Variants of a minibinder against a thioredoxin domain-containing protein

The target is a thioredoxin domain-containing protein from Bacillales: MQDWTKEKQLEERILQEEKLALYFYTPLCGTCQLAGRMLEIAEQAVPRFPYAKANLNYVPQMAEKYQIESVPCLLLLKNGKAIDKVYAFQSVPALFEKLSSF

The starting minibinder: GLEEQAQEAIREMLEAIRELGGRGEQVKRLLRYLINLAFELIRDFRADPNSAVVRELMRQVIELGRFIVRRIRRALAQ

Predicted starting complex, target first:
């Protein structure tokens, strides 16, 4: 998945996607390494829409816009609107089922 | 233990690929990805058995692999 941390117009980029899985992390997040790897596996299982990630420290406007309270956080977005917001990934099969129904 | 469970999951996924024959190209591609990842994780586990990340990823690959194999076998049993 691409890293959009330095995307020049992130909000406009998000709106260009009919469906988007957008994952937020920070470098100091102890659980984000595992969560990111789990999402990479789920992406291979459900490769039907784009996946992207961003370091929340550099995009604080996203935390305000989507009410992101902690990381790791996965947003499932349709045309920029958050349909689902996931903090606890639980398992790759659970991610697979959620992404498959998106 | 965990390494033996990963090796068993690999065998189960290989068997499911054979059972599909010429069908299910997309799901076979996913199973091949998981098999390759499982081999990589077994190697990483042998190098550092106490890595919490490696251990958890191994559990996740095993769980997903078994889930997909169960789905395949249900579909073939129709």
């Amino acid at each position: 998945m691409q890293d959009w941390t330095k995307e020049k117009q992130l909000e406009e980029r998000i709106l260009q996607e009919e469906k988007l899985a957008l994952y937020f992390y920070t470098p100091l997040c102890g659980t984000c390494q595992l969560a990111g790897r789990m999402l990479e596996i789920a992406e291979q299982a459900v490769p039907r829409f784009p996946y992207a990630k961003a370091n929340l420290n550099y995009v604080p406007q996203m935390a305000e816009k989507y009410q992101i309270e902690s990381v790791p956080c996965l947003l499932l977005l349709k045309n920029g609107k958050a349909i689902d917001k996931v903090y606890a990934f639980q398992s790759v099969p659970a991610l697979f089922e959620k992404l498959s129904s998106f | 233990g965990l390494e033996e469970q990963a090796q068993e999951a690999i065998r189960e996924m290989l068997e499911a690929i054979r059972e599909l024959g010429g069908r299910g190209e997309q799901v076979k591609r996913l199973l091949r990805y998981l098999i390759n990842l499982a081999f990589e994780l077994i190697r990483d586990f042998r190098a550092d058995p106490n890595s919490a990340v490696v251990r958890e990823l191994m559990r996740q690959v095993i769980e997903l692999g078994r889930f997909i194999v169960r789905r395949i076998r249900r579909a073939l049993a129709q």

Nothing here is measured; all structures and outcomes are computed predictions.

Q: True or false: the E63L variant is predicted to bind the target better than the starting design.

A: True, by a large margin. Binder position 63, in helix 3, rests against target Pro93 both before and after. Leucine probably suits that nonpolar ring better than a charged glutamate does. This variant becomes the current lead.

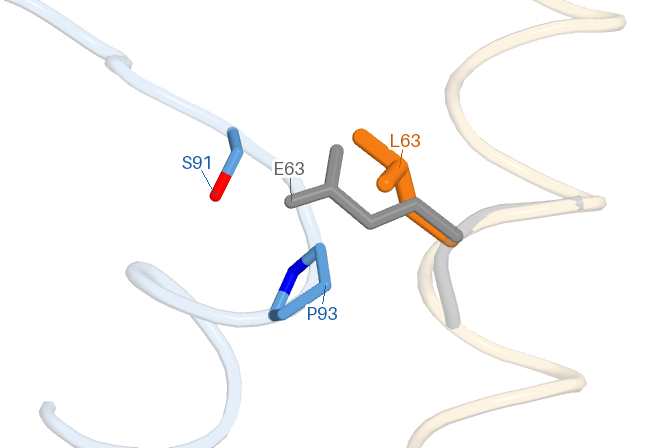
E63L beside target Ser91 and Pro93, with the old side chain gray, the new one orange and target residues blue. Dashes in these pictures mark polar contacts in a single prediction; a bond that most other predictions lack is treated as absent in the text.

Q: Evaluate how R29M with Y33F affects the binder compared with the current lead.

A: The variant is predicted to fall far short and is dropped. In binder helix 2, neither Arg29 nor Met29 steadily touches the target. Tyr33 meets target Ile41 and Gln44, whereas Phe33 here meets only Gln44. This pair alone cannot show which mutation is responsible.

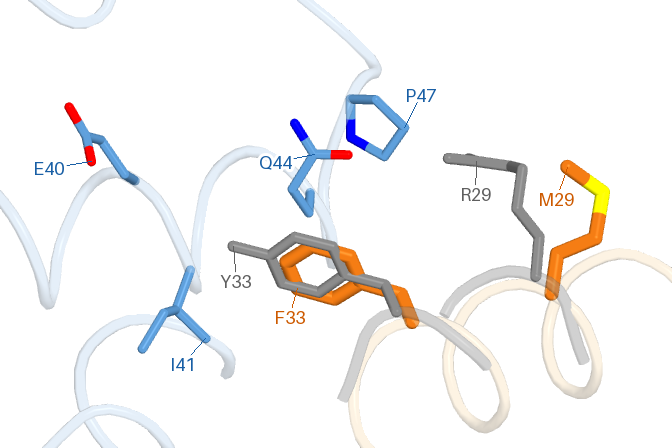
Y33F and R29M, with target Glu40, Ile41, Gln44 and Pro47.

Q: Is the variant with V53F and L64F expected to hold onto the target as well as before?

A: Yes, and even better. In helix 3, binder Val53 touches only target Gln33, while Phe53 also reaches Leu34 and Arg37. Binder Phe64 keeps the leucine's contacts with target Val92, Pro93 and Phe96 and adds Ile41 and Ala45. Binder Phe67 also gains target Pro93. The larger rings plausibly fill the interface more completely, though their shares cannot be separated. Both join E63L in the current lead.

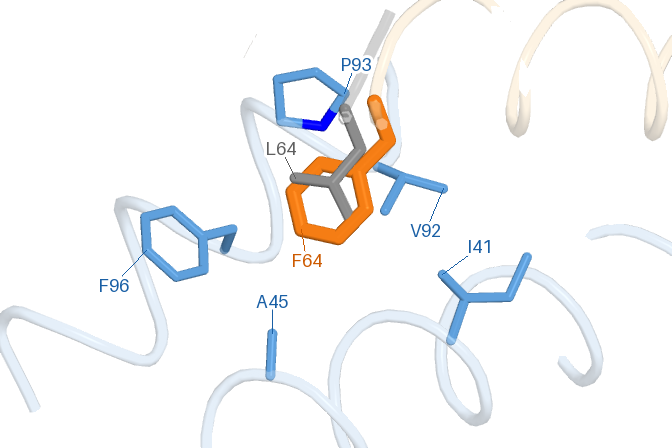
L64F among target Ile41, Ala45, Val92, Pro93 and Phe96.

Q: Is predicted binding lower or higher after F64Y?

A: Much lower, so the binder keeps Phe64. Tyrosine still touches target Ile41, Val92, Pro93 and Phe96 but loses Ala45. Its only addition is a hydroxyl, which probably finds too little room or no polar partner in this hydrophobic patch.

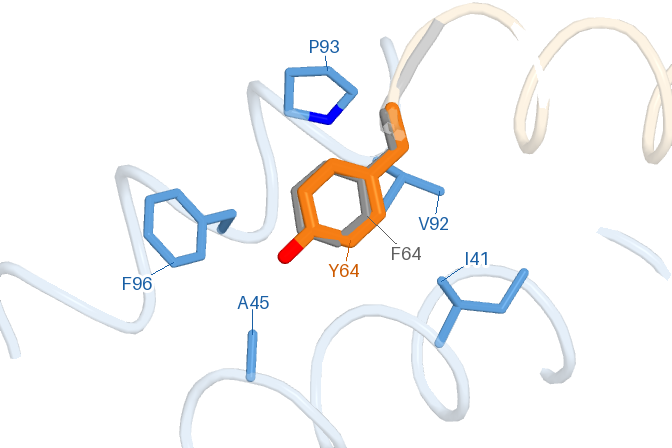
F64Y among target Ile41, Ala45, Val92, Pro93 and Phe96.

Q: True or false: L63M with F64Y would outperform the current lead in modelled binding.

A: False, it would do far worse, and neither mutation is kept. Binder Met63 touches target Pro93 as leucine does, Tyr64 again loses target Ala45, and binder Phe67 loses target Glu97. Since F64Y is so costly alone, it is the likely cause.

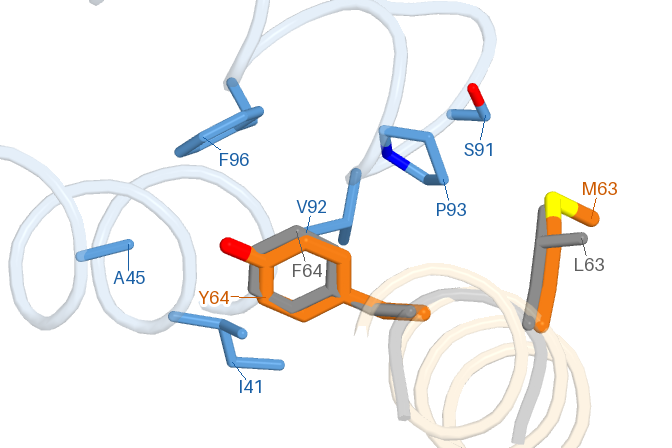
F64Y and L63M, with target Ile41, Ala45, Val92, Pro93 and Phe96.

Q: Evaluate Y33I against the current lead.

A: It is predicted to match the lead, which stays unchanged. Binder Ile33 keeps target Gln44 but gives up Ile41, suggesting that neither the aromatic ring nor its reach to Ile41 is essential.

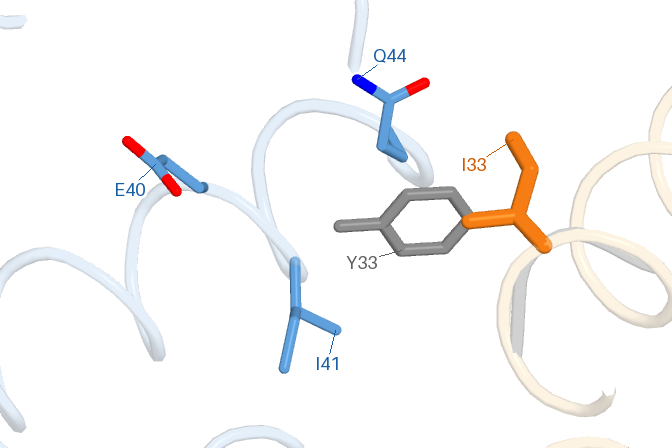
Y33I beside target Glu40, Ile41 and Gln44.

Q: Is the N50D variant predicted to hold onto the target as well as before?

A: Yes, about as well, and it is not carried forward. Binder position 50 lies in a loop where neither side chain makes a lasting target contact, which may be why the added charge matters little. Binder Phe67 loses target Glu97 at no evident cost.

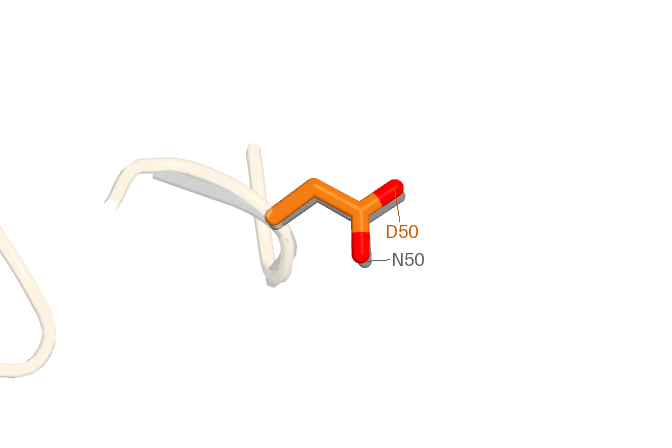
N50D, with no target residue close enough to be drawn.

Q: Is computed binding lower or higher after L30Y?

A: Neither; it is essentially the same, and Leu30 stays in binder helix 2. Tyr30 retains target Gln44 and Ala45 and adds a hydrogen bond to the backbone of target Ile41. However, binder Tyr33 and Phe64 lose Ile41, and binder Arg71 loses target Phe96. The gain and the losses may cancel.

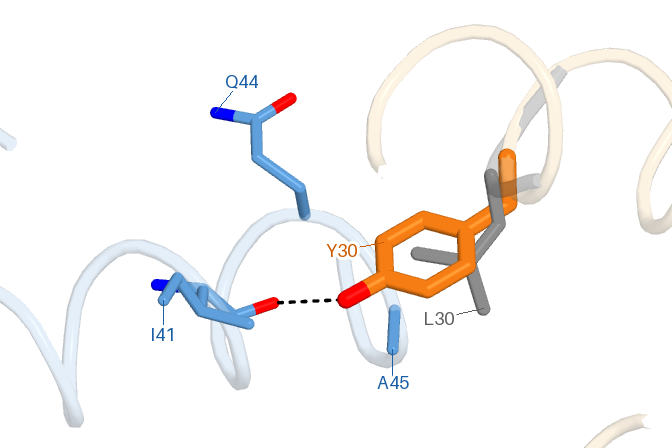
L30Y beside target Ile41, Gln44 and Ala45.

Q: True or false: F67N is predicted to outperform the current lead.

A: False, the two roughly tie, and the lead stands. Binder Phe67 lies against target Pro93, Phe96 and Glu97, while the smaller Asn67 reaches only Pro93. Binder Ile68 now meets target Phe96, perhaps making up for the missing ring.

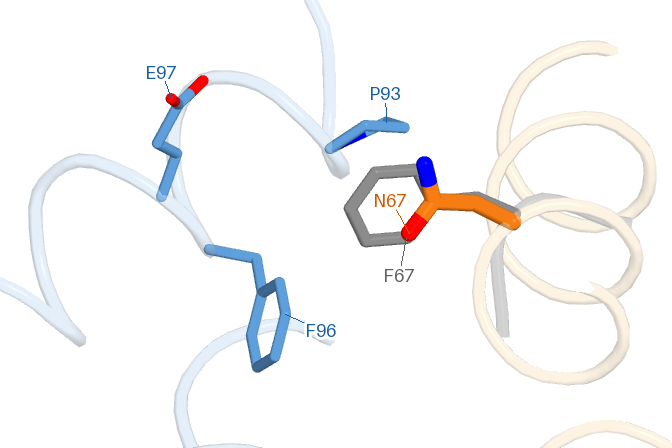
F67N beside target Pro93, Phe96 and Glu97.

Q: Evaluate how L57F affects the binder.

A: Predicted binding is about level with the current lead, so Leu57 remains. This helix 3 residue touches target Leu34 and Arg37, and phenylalanine adds Ile41. The site seems to accept extra bulk without rewarding it.

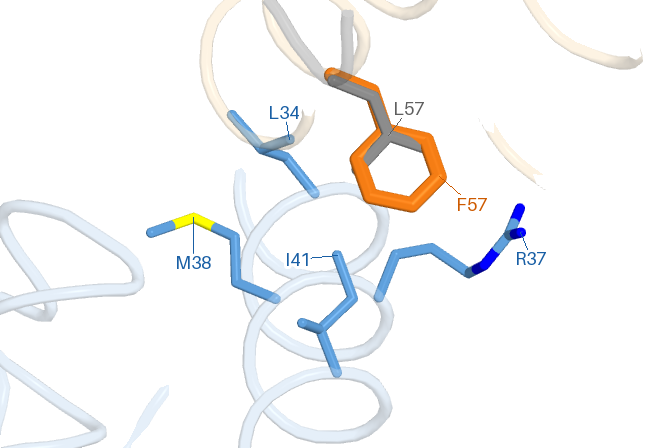
L57F beside target Leu34, Arg37, Met38 and Ile41.

Q: Is the variant with Y33R and L57K expected to hold on as well as before?

A: No, far less well, and it is discarded. In the current lead, Tyr33 covers target Ile41 and Gln44, and Leu57 covers target Leu34 and Arg37. The variant cannot be placed reliably on the target, so its contacts are unknown. Lysine near target Arg37 could be repelled, but either new charge might contribute.

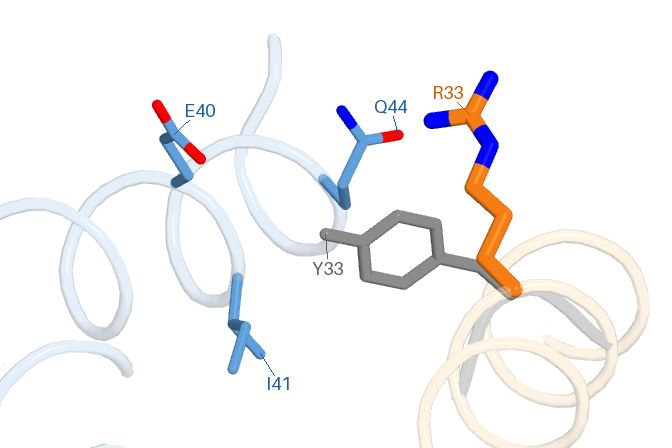
Y33R, laid onto the earlier design's pose, with target Glu40, Ile41 and Gln44.

Q: Is modelled binding lower or higher after L37Y with L57M?

A: Neither, and the current lead is retained. Tyr37, in binder helix 2, touches target Ile41 as leucine does, and binder Met57 preserves the contacts with target Leu34 and Arg37. Both appear to offer enough nonpolar surface to do the same job.

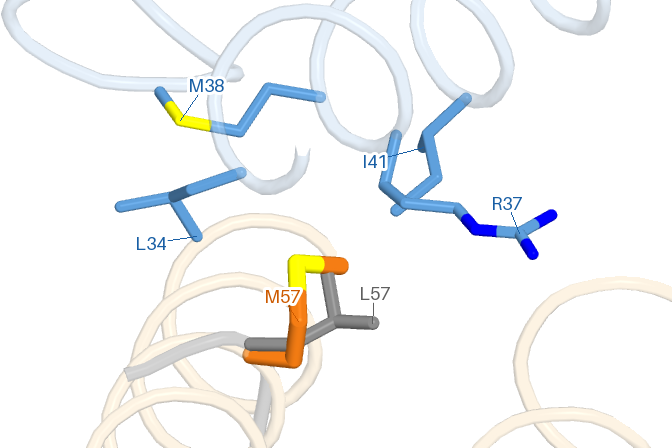
L57M beside target Leu34, Arg37, Met38 and Ile41.

Q: True or false: Y33L with F64L would beat the current lead in predicted binding.

A: False, it would fall far behind, and it is set aside. Binder Leu33 loses target Ile41, Leu64 loses target Ile41 and Ala45, and binder Leu30 slips off target Gln44. Shrinking two side chains around Ile41 may leave that helix poorly covered, though neither mutation is isolated here.

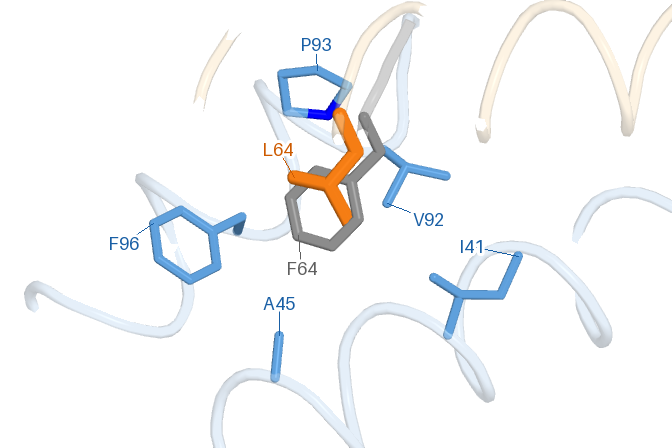
F64L among target Ile41, Ala45, Val92, Pro93 and Phe96.

Q: Evaluate E56F with L57D against the current lead.

A: The pair is predicted to underperform and is not kept. Binder Phe56 adds target Met38 to the glutamate's contact with Leu34. Binder Asp57 forms a salt bridge with target Arg37 but leaves Leu34. Meanwhile Phe53 trades target Arg37 for Gly30, and binder Gln60 and Phe67 lose target Ser91 and Glu97, respectively. The salt bridge apparently does not repay the lost packing.

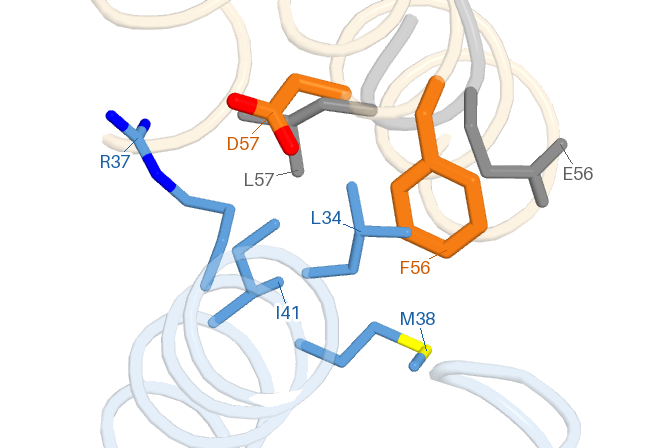
L57D and E56F, with target Leu34, Arg37, Met38 and Ile41.

Q: Is the variant with Q60R and R71A predicted to hold on as well as before?

A: No, much less well, so the current lead stands. Gln60, in binder helix 3, touches target Met38, Ser91 and Val92 and hydrogen-bonds to the Val92 backbone. Arg60 loses that bond and Ser91, while binder Ala71 no longer reaches target Phe96. The L30Y variant also loses the contact from position 71 yet ties, which points tentatively to Q60R.

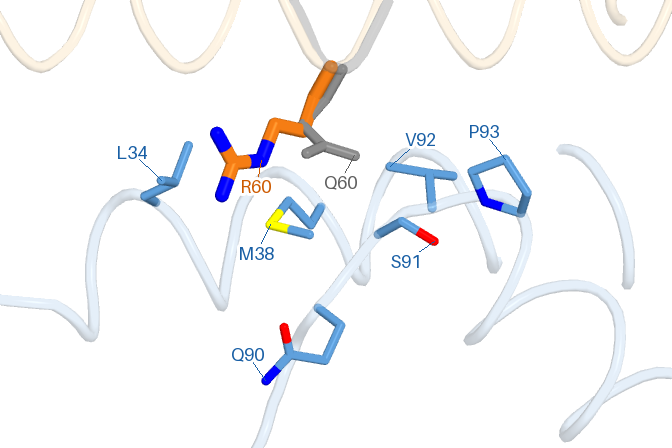
Q60R beside target Met38, Ser91, Val92 and their neighbours.

Q: Is predicted binding lower or higher after F67Y with R71K?

A: It is essentially the same, and neither is adopted. Binder Tyr67 keeps target Pro93, Phe96 and Glu97 and adds a hydrogen bond to Glu97, while Lys71 touches target Phe96 as arginine does. The new bond may merely replace bonds to water.

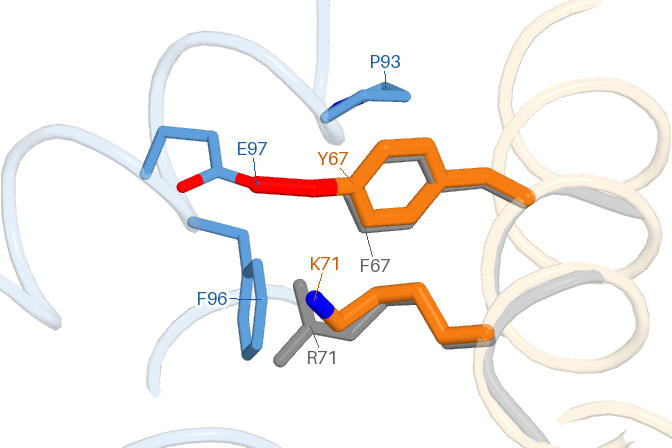
F67Y and R71K, with target Pro93, Phe96 and Glu97.

Q: True or false: Y33F alone is predicted to outperform the current lead.

A: False, they are about even, and Tyr33 stays. Binder Phe33 keeps both target Ile41 and Gln44 here, so the hydroxyl seems dispensable. The earlier large loss therefore probably comes from R29M or the combination, for reasons the contacts do not explain.

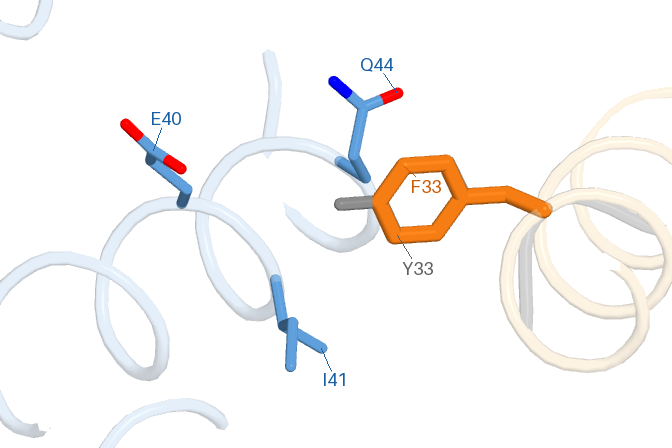
Y33F beside target Glu40, Ile41 and Gln44.

The best design overall carries E63L, V53F and L64F and is predicted to bind far better than the start: GLEEQAQEAIREMLEAIRELGGRGEQVKRLLRYLINLAFELIRDFRADPNSAFVRELMRQVILFGRFIVRRIRRALAQ

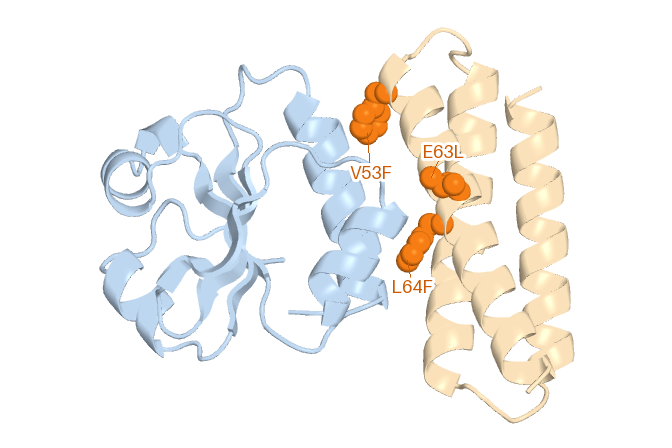
The final complex, with the target pale blue, the binder pale orange and the side chains changed by V53F, E63L and L64F as orange spheres.

The predictions favor a largely hydrophobic face on binder helix 3: Leu63 against target Pro93, Phe64 spanning target Ile41, Ala45, Val92, Pro93 and Phe96, and Phe53, whose benefit is seen only together with Phe64, over target Gln33, Leu34 and Arg37. They also favor keeping binder Gln60, with its bond to the backbone of target Val92, and a nonpolar residue at 57. Binder positions 30, 33 and 37 cover the target helix around Ile41 and, like 67, tolerate some substitution, though added hydrogen bonds at 30 and 67 bring no net gain. The predictions argue against glutamate at 63 and tyrosine at 64 and, on the weaker evidence of paired mutations, against a charge at 57, arginine at 60, leucine at 64 and methionine at 29.